The target was the tRNA threonylcarbamoyladenosine biosynthesis protein TsaE.

Target sequence: MDLIINSEEEMLALGKHMASLLEADDVVYLMGELGVGKTTLVRGIARARGYNGRVTSPTFTLMNIYEVDPPLYHFDFYRLETGDTFDLGLEDYLERKGISLIEWPNLTDQSLPAEALLVTISLLYDDYELARCVQITARGAKYEKKLEGLMQFVHSGHR

Starting minibinder sequence: PDYEKLSRSQRLRLIRTAYIDMAFAGEVELAKRLRRLAFDGADDIERVREALDRYLEIMEARAQ

This is the structural model for those sequences.
């Protein structure tokens, strides 16, 4: 599924639609350059699930927790190398029945869930003031079903 | 494929697609190269070409 996102408001709206489909134990991988809109998408998800606090990039903190039900675990693995996620105790957070939003996953790390929604955000025209291309793919049957539901939101004009 | 005619964003999109495919196919070393290119190497056209041409070879072979 490929989308053109023309504004911060549209990115927040995409987050709202995703939030309606996400459940406990769900995993979302987020990829894209700094400043393309990954944090804006996470903010849209968090707000739609009732979080009223500040949503910031965890690039240096490694993890932020947004205290909603189920909780949102927001990670950034940009600075991590092979195997580092085991040392962070990622498995413990996955067992806590939250929703995991993971920026810059090392997908060769076998400790990471293989089934997920995969979101890639890029500049459409190499200009931060212009549109984004958002690509969403699914791995695993439950995520394929959620992606189908998201596509129906977009095609029905629920934005 | 003529990767220098693509925009930087178009190259990054290809690199990230290839990264996902190679990581889940168990092509660990190529996946690590692709992740690095997506991070800070998308303008190094020769390294991008080498990695994406290898990716296409693997995908073609797996389609048999």
């Amino acid at each position: 599924m490929d989308l053109i996102i023309n504004s911060e408001e549209e990115m927040l709206a995409l987050g709202k639609h995703m939030a309606s489909l996400l459940e406990a134990d769900d995993v979302v991988y987020l990829m894209g350059e700094l400043g393309v809109g990954k944090t804006t998408l996470v903010r849209g998800i968090a707000r739609a699930r009732g979080y009223n606090g500040r949503v910031t990039s965890p690039t240096f903190t490694l993890m932020n927790i947004y205290e909603v039900d189920p909780p949102l675990y927001h990670f950034d693995f940009y600075r991590l190398e092979t195997g580092d996620t085991f040392d962070l105790g990622l498995e413990d957070y996955l067992e806590r029945k939250g929703i995991s939003l993971i920026e810059w996953p090392n997908l060769t790390d076998q400790s990471l869930p293989a089934e997920a929604l995969l979101v890639t955000i890029s500049l459409l025209y190499d200009d931060y003031e212009l549109a984004r291309c958002v690509q969403i793919t699914a791995r695993g049957a439950k995520y394929e079903k959620k992606l189908e539901g998201l596509m129906q939101f977009v095609h029905s004009g629920h934005r | 494929p003529d990767y220098e005619k693509l925009s930087r964003s178009q190259r990054l999109r290809l690199i990230r697609t290839a990264y996902i495919d190679m990581a889940f196919a168990g092509e660990v070393e190529l996946a690590k190269r692709l992740r690095r290119l997506a991070f800070d190497g998308a303008d190094d056209i020769e390294r991008v070409r080498e990695a994406l041409d290898r990716y296409l070879e693997i995908m073609e072979a797996r389609a048999q």

All structures and binding effects described here were computed rather than measured, and may be mistaken.

The first candidate changed the binder's serine 9 to asparagine. In the first helix, Ser9 had hydrogen-bonded to the backbone of the target's Leu123, and to Asp126 through both its side chain and its own backbone. Predicted binding was weaker, and serine stayed. Asparagine still bonded to Asp126 but merely rested against Leu123, and the backbone bonds from binder positions 8 and 9 to Asp126 disappeared. The larger amide probably kept this end of the helix from sitting close to the target.

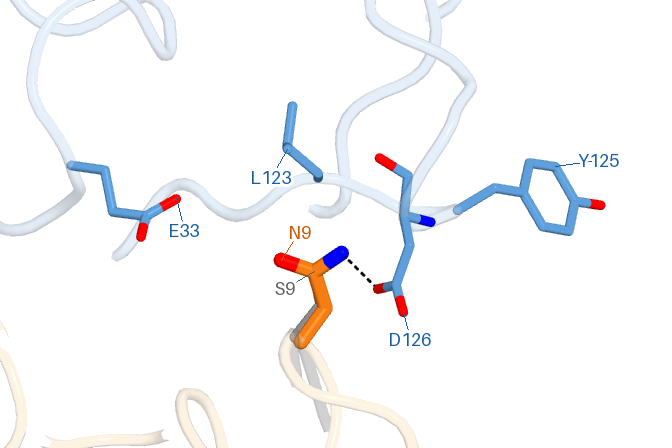
Serine 9 to asparagine near Leu123 and Asp126, with the old side chain in gray, the new one in orange and target residues in blue. Throughout, dashed lines are the polar contacts of just the one model drawn; the text goes by what most predictions agree on, which may be fewer bonds.

In the binder's second helix, the next swap was arginine 35 to methionine. The arginine had donated a hydrogen bond to the backbone of the target's Trp104 and lain against Asn106. Computed binding fell sharply, and the swap was dropped. The model could not place this binder reliably, so there were no new contacts to read. Methionine offers length without a hydrogen-bond donor, which suggested that this target loop needed a polar partner.

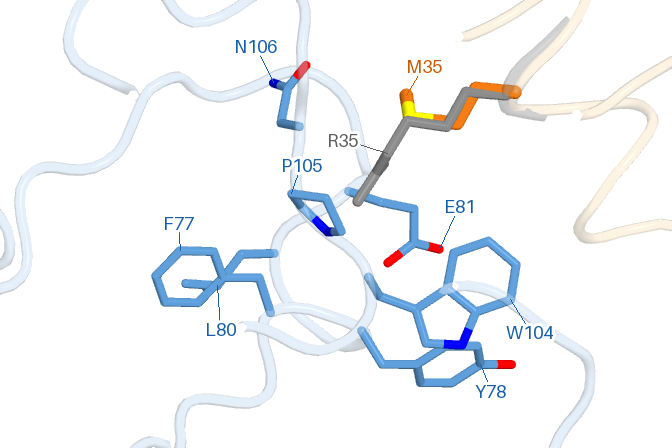
Arginine 35 to methionine, with target residues including Trp104, Pro105 and Asn106.

Valine 28 to isoleucine added a carbon to a second-helix side chain that touched the target's Thr108. The candidate ranked about level with the starting design, which remained the best so far. Isoleucine met the same threonine and nothing else, so the added bulk apparently found no further surface to cover.

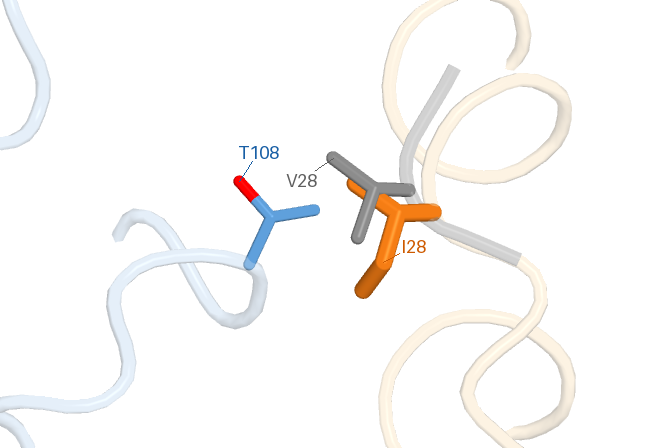
Valine 28 to isoleucine beside the target's Thr108.

Phenylalanine 24 to arginine replaced a first-helix ring that had nestled among the target's Leu107, Ala114, Leu118 and Arg139. By the model, this candidate was far less likely to bind, and it was set aside. No dependable structure of the complex emerged. A charged group would plausibly be costly to bury among those largely nonpolar side chains, especially beside the like charge of Arg139.

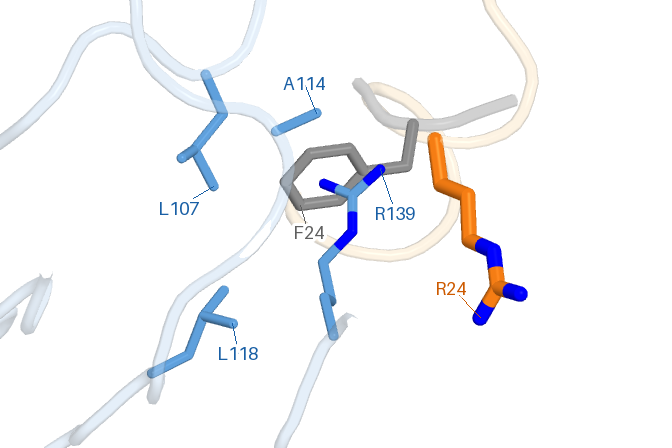
Phenylalanine 24 to arginine among the target's Leu107, Ala114, Leu118 and Arg139.

Another candidate changed alanine 38 to arginine, where the binder's second helix had presented a methyl group to the target's Trp104. It came out behind in the prediction, so alanine was retained. The arginine touched both Trp104 and Tyr78 and hydrogen-bonded to the Tyr78 backbone, while the binder's Arg35 gained a bond to the backbone of the target's Leu80. These added contacts did not explain the decline.

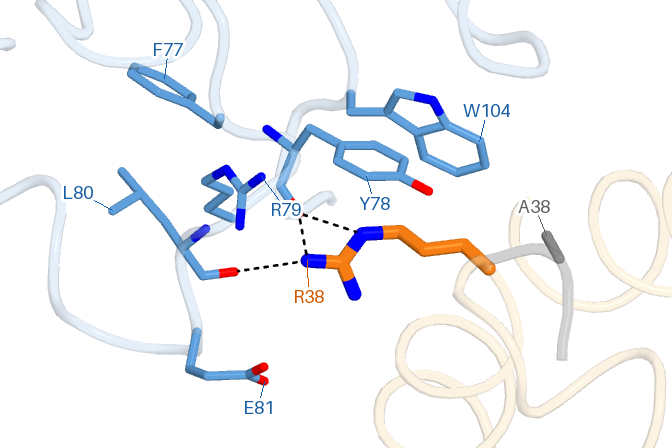
Alanine 38 to arginine, shown with the target's Phe77 through Glu81 and Trp104.

Phenylalanine 24 to methionine put a flexible, nonpolar chain in place of the binder's ring against the target's Leu107, Ala114, Leu118 and Arg139. Predicted binding was much weaker, and the starting design stood. The binder's placement was too uncertain to interpret. Hydrophobic character alone seemed insufficient here, perhaps because methionine lacks the broad, rigid face of a phenyl ring.

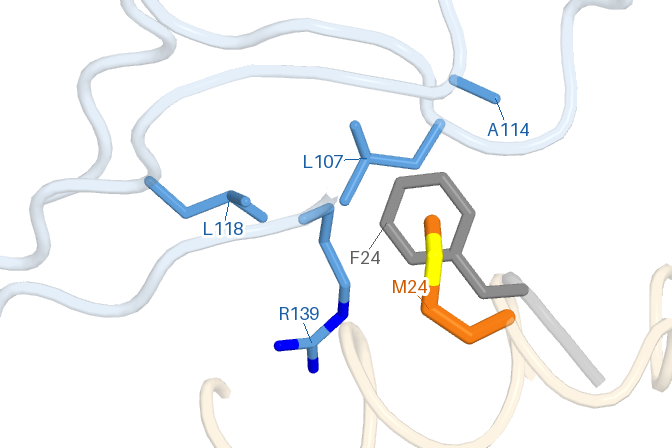
Phenylalanine 24 to methionine, with Leu107, Ala114, Leu118 and Arg139 of the target.

Phenylalanine 24 to glycine removed the binder's side chain from that same target patch altogether. This candidate ranked far lower and was discarded. It, too, yielded no trustworthy bound arrangement. Glycine would leave the leucines uncovered, and its backbone freedom may also have loosened the first helix.

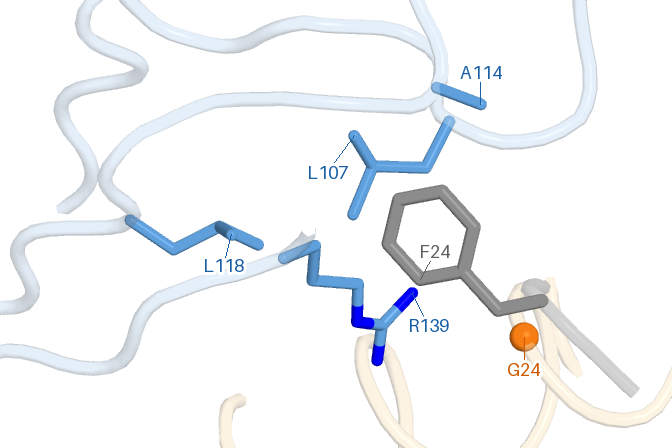
Phenylalanine 24 to glycine opposite the target's Leu107, Ala114, Leu118 and Arg139.

On the binder's second helix, phenylalanine 39 to asparagine exchanged a ring that had leaned on the target's Tyr78 for a small amide. Computed binding was essentially unchanged, and the swap was not adopted. Asparagine touched the target's Trp104 instead of Tyr78. The original ring contact probably contributed little, or little more than the contact that replaced it.

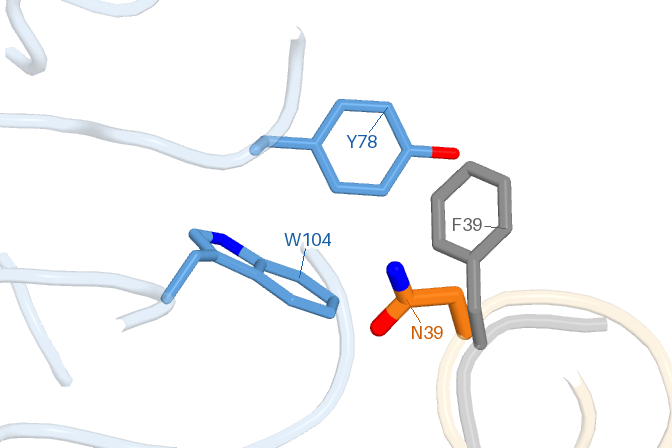
Phenylalanine 39 to asparagine near the target's Tyr78 and Trp104.

Phenylalanine 24 to histidine offered a smaller, more polar ring where the binder had met the target's Leu107, Ala114, Leu118 and Arg139. The prediction put it far behind the starting design, and phenylalanine remained. The model settled on no reliable complex. Taken with the arginine, methionine and glycine results, this suggested that the patch needed size, flatness and nonpolar character together.

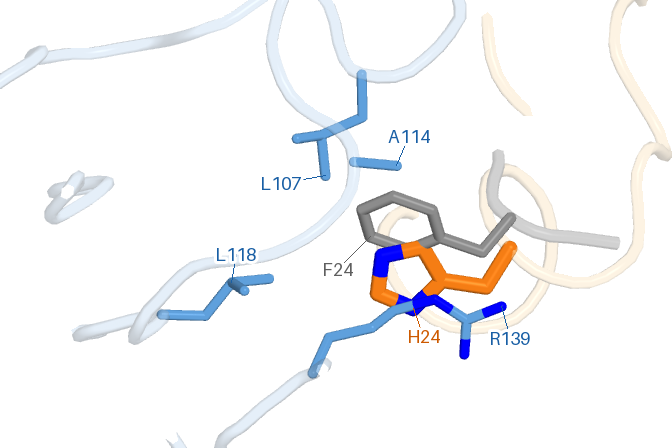
Phenylalanine 24 to histidine, with the target's Leu107, Ala114, Leu118 and Arg139.

Phenylalanine 39 to arginine placed a long, positively charged side chain at the binder position that touched the target's Tyr78. Predicted binding was stronger, and this candidate became the best design so far. Arg39 lay against Tyr78 and Trp104, hydrogen-bonded to the Tyr78 backbone and formed a salt bridge with the target's Glu81. The binder's Arg35 also gained a bond to the backbone of the target's Leu80. Arginine likely suited this loop because its stem could cover aromatic surface while its tip reached carbonyl and carboxylate oxygens.

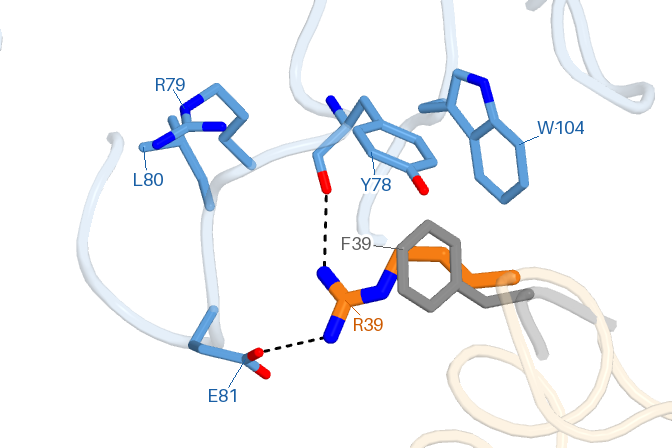
Phenylalanine 39 to arginine, with target residues including Tyr78, Glu81 and Trp104.

Built on that design, arginine 39 to aspartate shortened the side chain and reversed its charge where it had engaged the target's Tyr78, Glu81 and Trp104. Computed binding went down, and Arg39 was kept. Aspartate only grazed Trp104, and the binder's Arg35 lost its bonds to the target backbone at Phe77, Leu80 and Trp104. Since neutral asparagine had been tolerated in place of phenylalanine, the decline may have reflected simply the loss of arginine's interactions, possibly compounded by repulsion from Glu81.

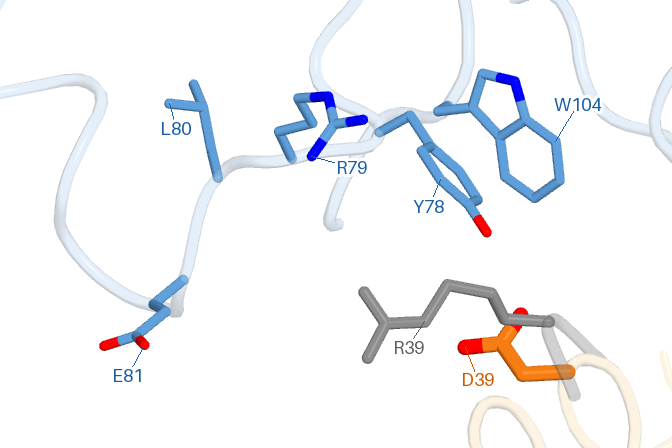
Arginine 39 to aspartate beside the target's Tyr78 through Glu81 and Trp104.

In the binder's first helix, the next swap was arginine 13 to tyrosine. In the best design so far, Arg13 had rested on the target's Ser122 and hydrogen-bonded to it and to the Leu123 backbone. The candidate ranked lower and was not carried forward. Tyrosine instead touched and hydrogen-bonded to the target's Gln135. That new partner apparently did not make up for letting go of the strand bearing Ser122 and Leu123.

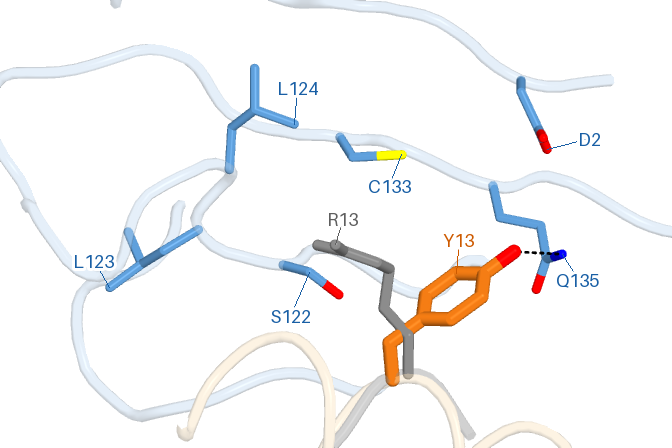
Arginine 13 to tyrosine, with target residues including Ser122, Leu123 and Gln135.

Alanine 23 to phenylalanine introduced a large ring where a methyl group on the binder's first helix had met the target's Leu107. Binding became far less likely, by the model, and alanine stayed. The candidate could not be positioned with any certainty. There was probably too little room against Leu107, so that a ring would wedge the surfaces apart.

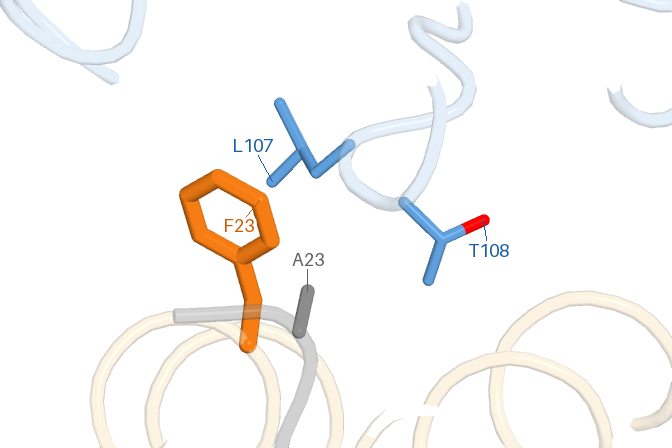
Alanine 23 to phenylalanine next to the target's Leu107 and Thr108.

Arginine 16 to glutamine made a first-helix side chain shorter and neutral. The arginine had lain across the target's Met31, Gly32 and Thr120. This candidate came out ahead in the prediction, and Gln16 joined Arg39 in the best design so far. Glutamine retained only the contact with Thr120, so the contacts alone did not account for the gain. One possibility was that the arginine had been paying to partly bury a charge with no salt bridge to offset it.

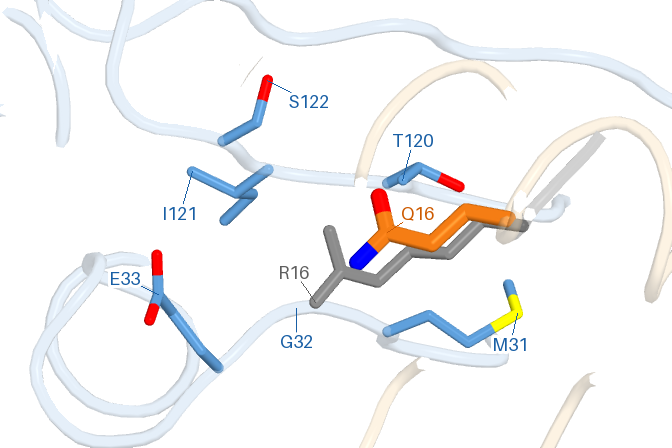
Arginine 16 to glutamine, with target residues including Met31, Gly32 and Thr120.

The following candidate changed arginine 35 to glutamine. By then, this binder arginine was touching the target's Asn106 and hydrogen-bonding to the backbone at Phe77, Leu80, Trp104 and Pro105. Predicted binding held about steady, and Arg35 remained in place. Glutamine bonded only to the Pro105 backbone, and the binder also lost the Arg39 salt bridge to the target's Glu81 and the Ser9 contact with the target's Leu123, though not that hydrogen bond. Set beside methionine's result in the starting design, this hinted that a hydrogen-bond donor mattered more here than a positive charge.

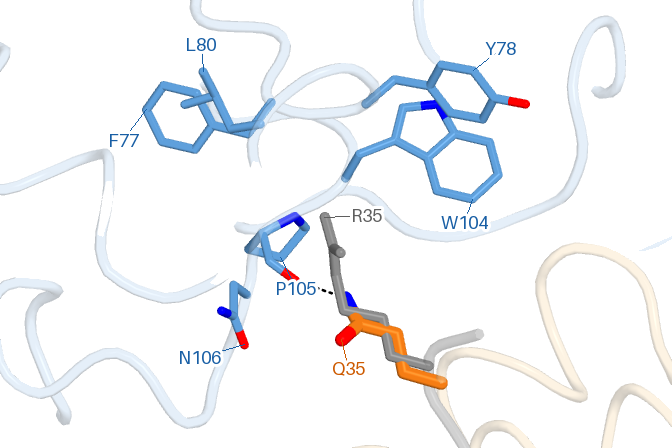
Arginine 35 to glutamine, with target residues including Phe77, Leu80, Trp104 and Pro105.

Isoleucine 20 to tyrosine altered a first-helix residue that had sat against the target's Met31 and Leu118. Computed binding went up, and Tyr20 was carried forward with Gln16 and Arg39. The tyrosine kept those contacts, extended to Tyr29, Leu107 and Val119, and hydrogen-bonded to the target backbone at Tyr29 and Val119. Nearby, the binder's Gln16 gained a contact with the target's Met31 and a bond to its Gly32 backbone, while the binder's Phe24 reached Tyr29. The ring probably filled this nonpolar site more fully, with its hydroxyl satisfying backbone groups on the target's strands.

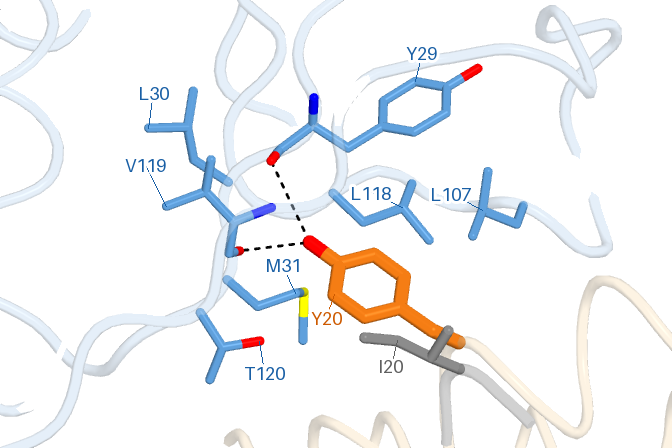
Isoleucine 20 to tyrosine, with target residues including Tyr29, Met31, Leu118 and Val119.

Near the start of the binder's first helix, arginine 8 to phenylalanine replaced a residue that had formed a salt bridge with the target's Glu33 and bonded through its own backbone to Asp126. The prediction showed weaker binding, so arginine was retained. The backbone bond survived, but the salt bridge vanished, as did the bond from the binder's Gln16 to the target's Gly32. An uncharged ring presumably had little to offer these acidic loop residues.

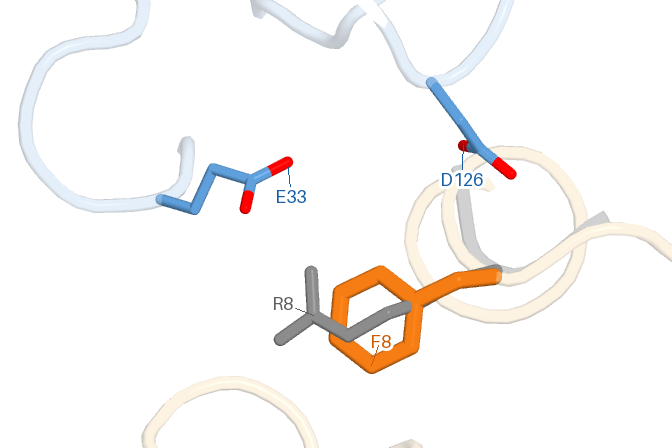
Arginine 8 to phenylalanine near the target's Glu33 and Asp126.

One helical turn along, leucine 12 to tyrosine enlarged a binder side chain that had pressed against the target's Glu33. The candidate ranked far below the best design so far, and leucine stayed. Tyrosine still touched Glu33. Elsewhere, the binder's Tyr20 and Lys32 lost contact with the target's Tyr29 and Thr108, respectively, while the binder's Arg36 gained a salt bridge to Glu81. The bulkier ring may have shifted the whole binder, although these changes did not fully explain so large a fall.

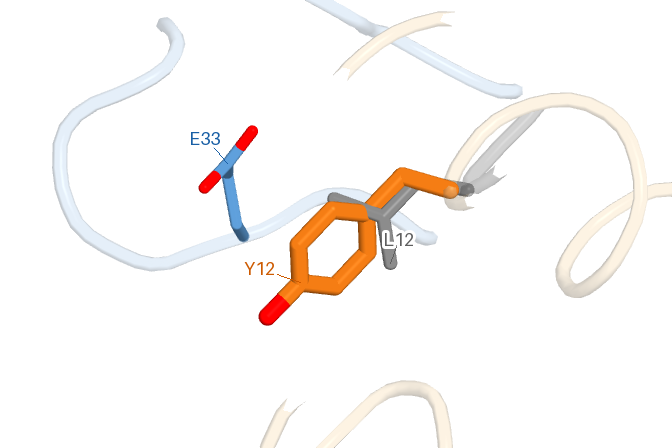
Leucine 12 to tyrosine beside the target's Glu33.

The best design overall combined phenylalanine 39 to arginine, arginine 16 to glutamine and isoleucine 20 to tyrosine. Its predicted binding was far stronger than that of the starting design, and its interface was modelled with confidence.

Final minibinder sequence: PDYEKLSRSQRLRLIQTAYYDMAFAGEVELAKRLRRLARDGADDIERVREALDRYLEIMEARAQ

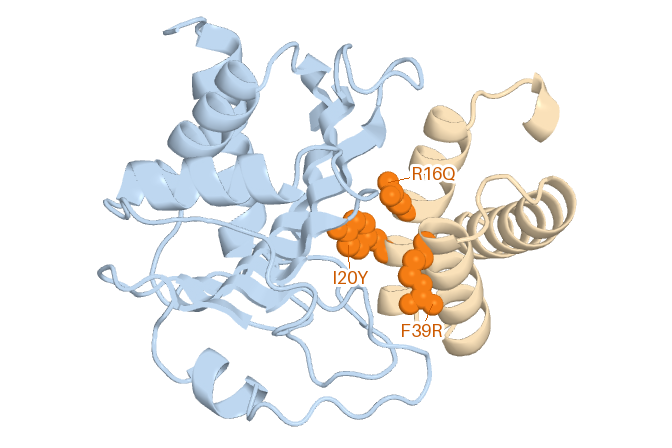
The whole final complex, with the target in pale blue, the binder in pale orange and the side chains that differ from the start as orange spheres.

Against TsaE, the predictions favored a closely fitted nonpolar center on the binder's first helix, covering the target's Tyr29, Met31, Leu107 and Leu118. This meant phenylalanine at binder position 24, a small alanine at 23, and a tyrosine at 20 that could both fill space and bond to the target backbone. The binder's Tyr19 made similar kinds of contact but was never varied. Earlier in that helix, the model preferred neutral glutamine to arginine at 16, leucine at 12, compact serine at 9, and arginines at 8 and 13 facing the target's Glu33 and Ser122.

On the second helix, the predictions favored hydrogen-bond donors facing the target loops around Tyr78 and Trp104: arginine or glutamine at binder position 35, and arginine at 39 within reach of the target's Glu81. Position 28 accepted either valine or isoleucine. The changes most clearly to avoid were replacing Phe24, putting large rings at 12 or 23, and leaving 35 without a polar tip. Smaller predicted penalties came with aromatic rings at 8 or 13, asparagine at 9, aspartate at 39, and arginine at 38 despite its added contacts.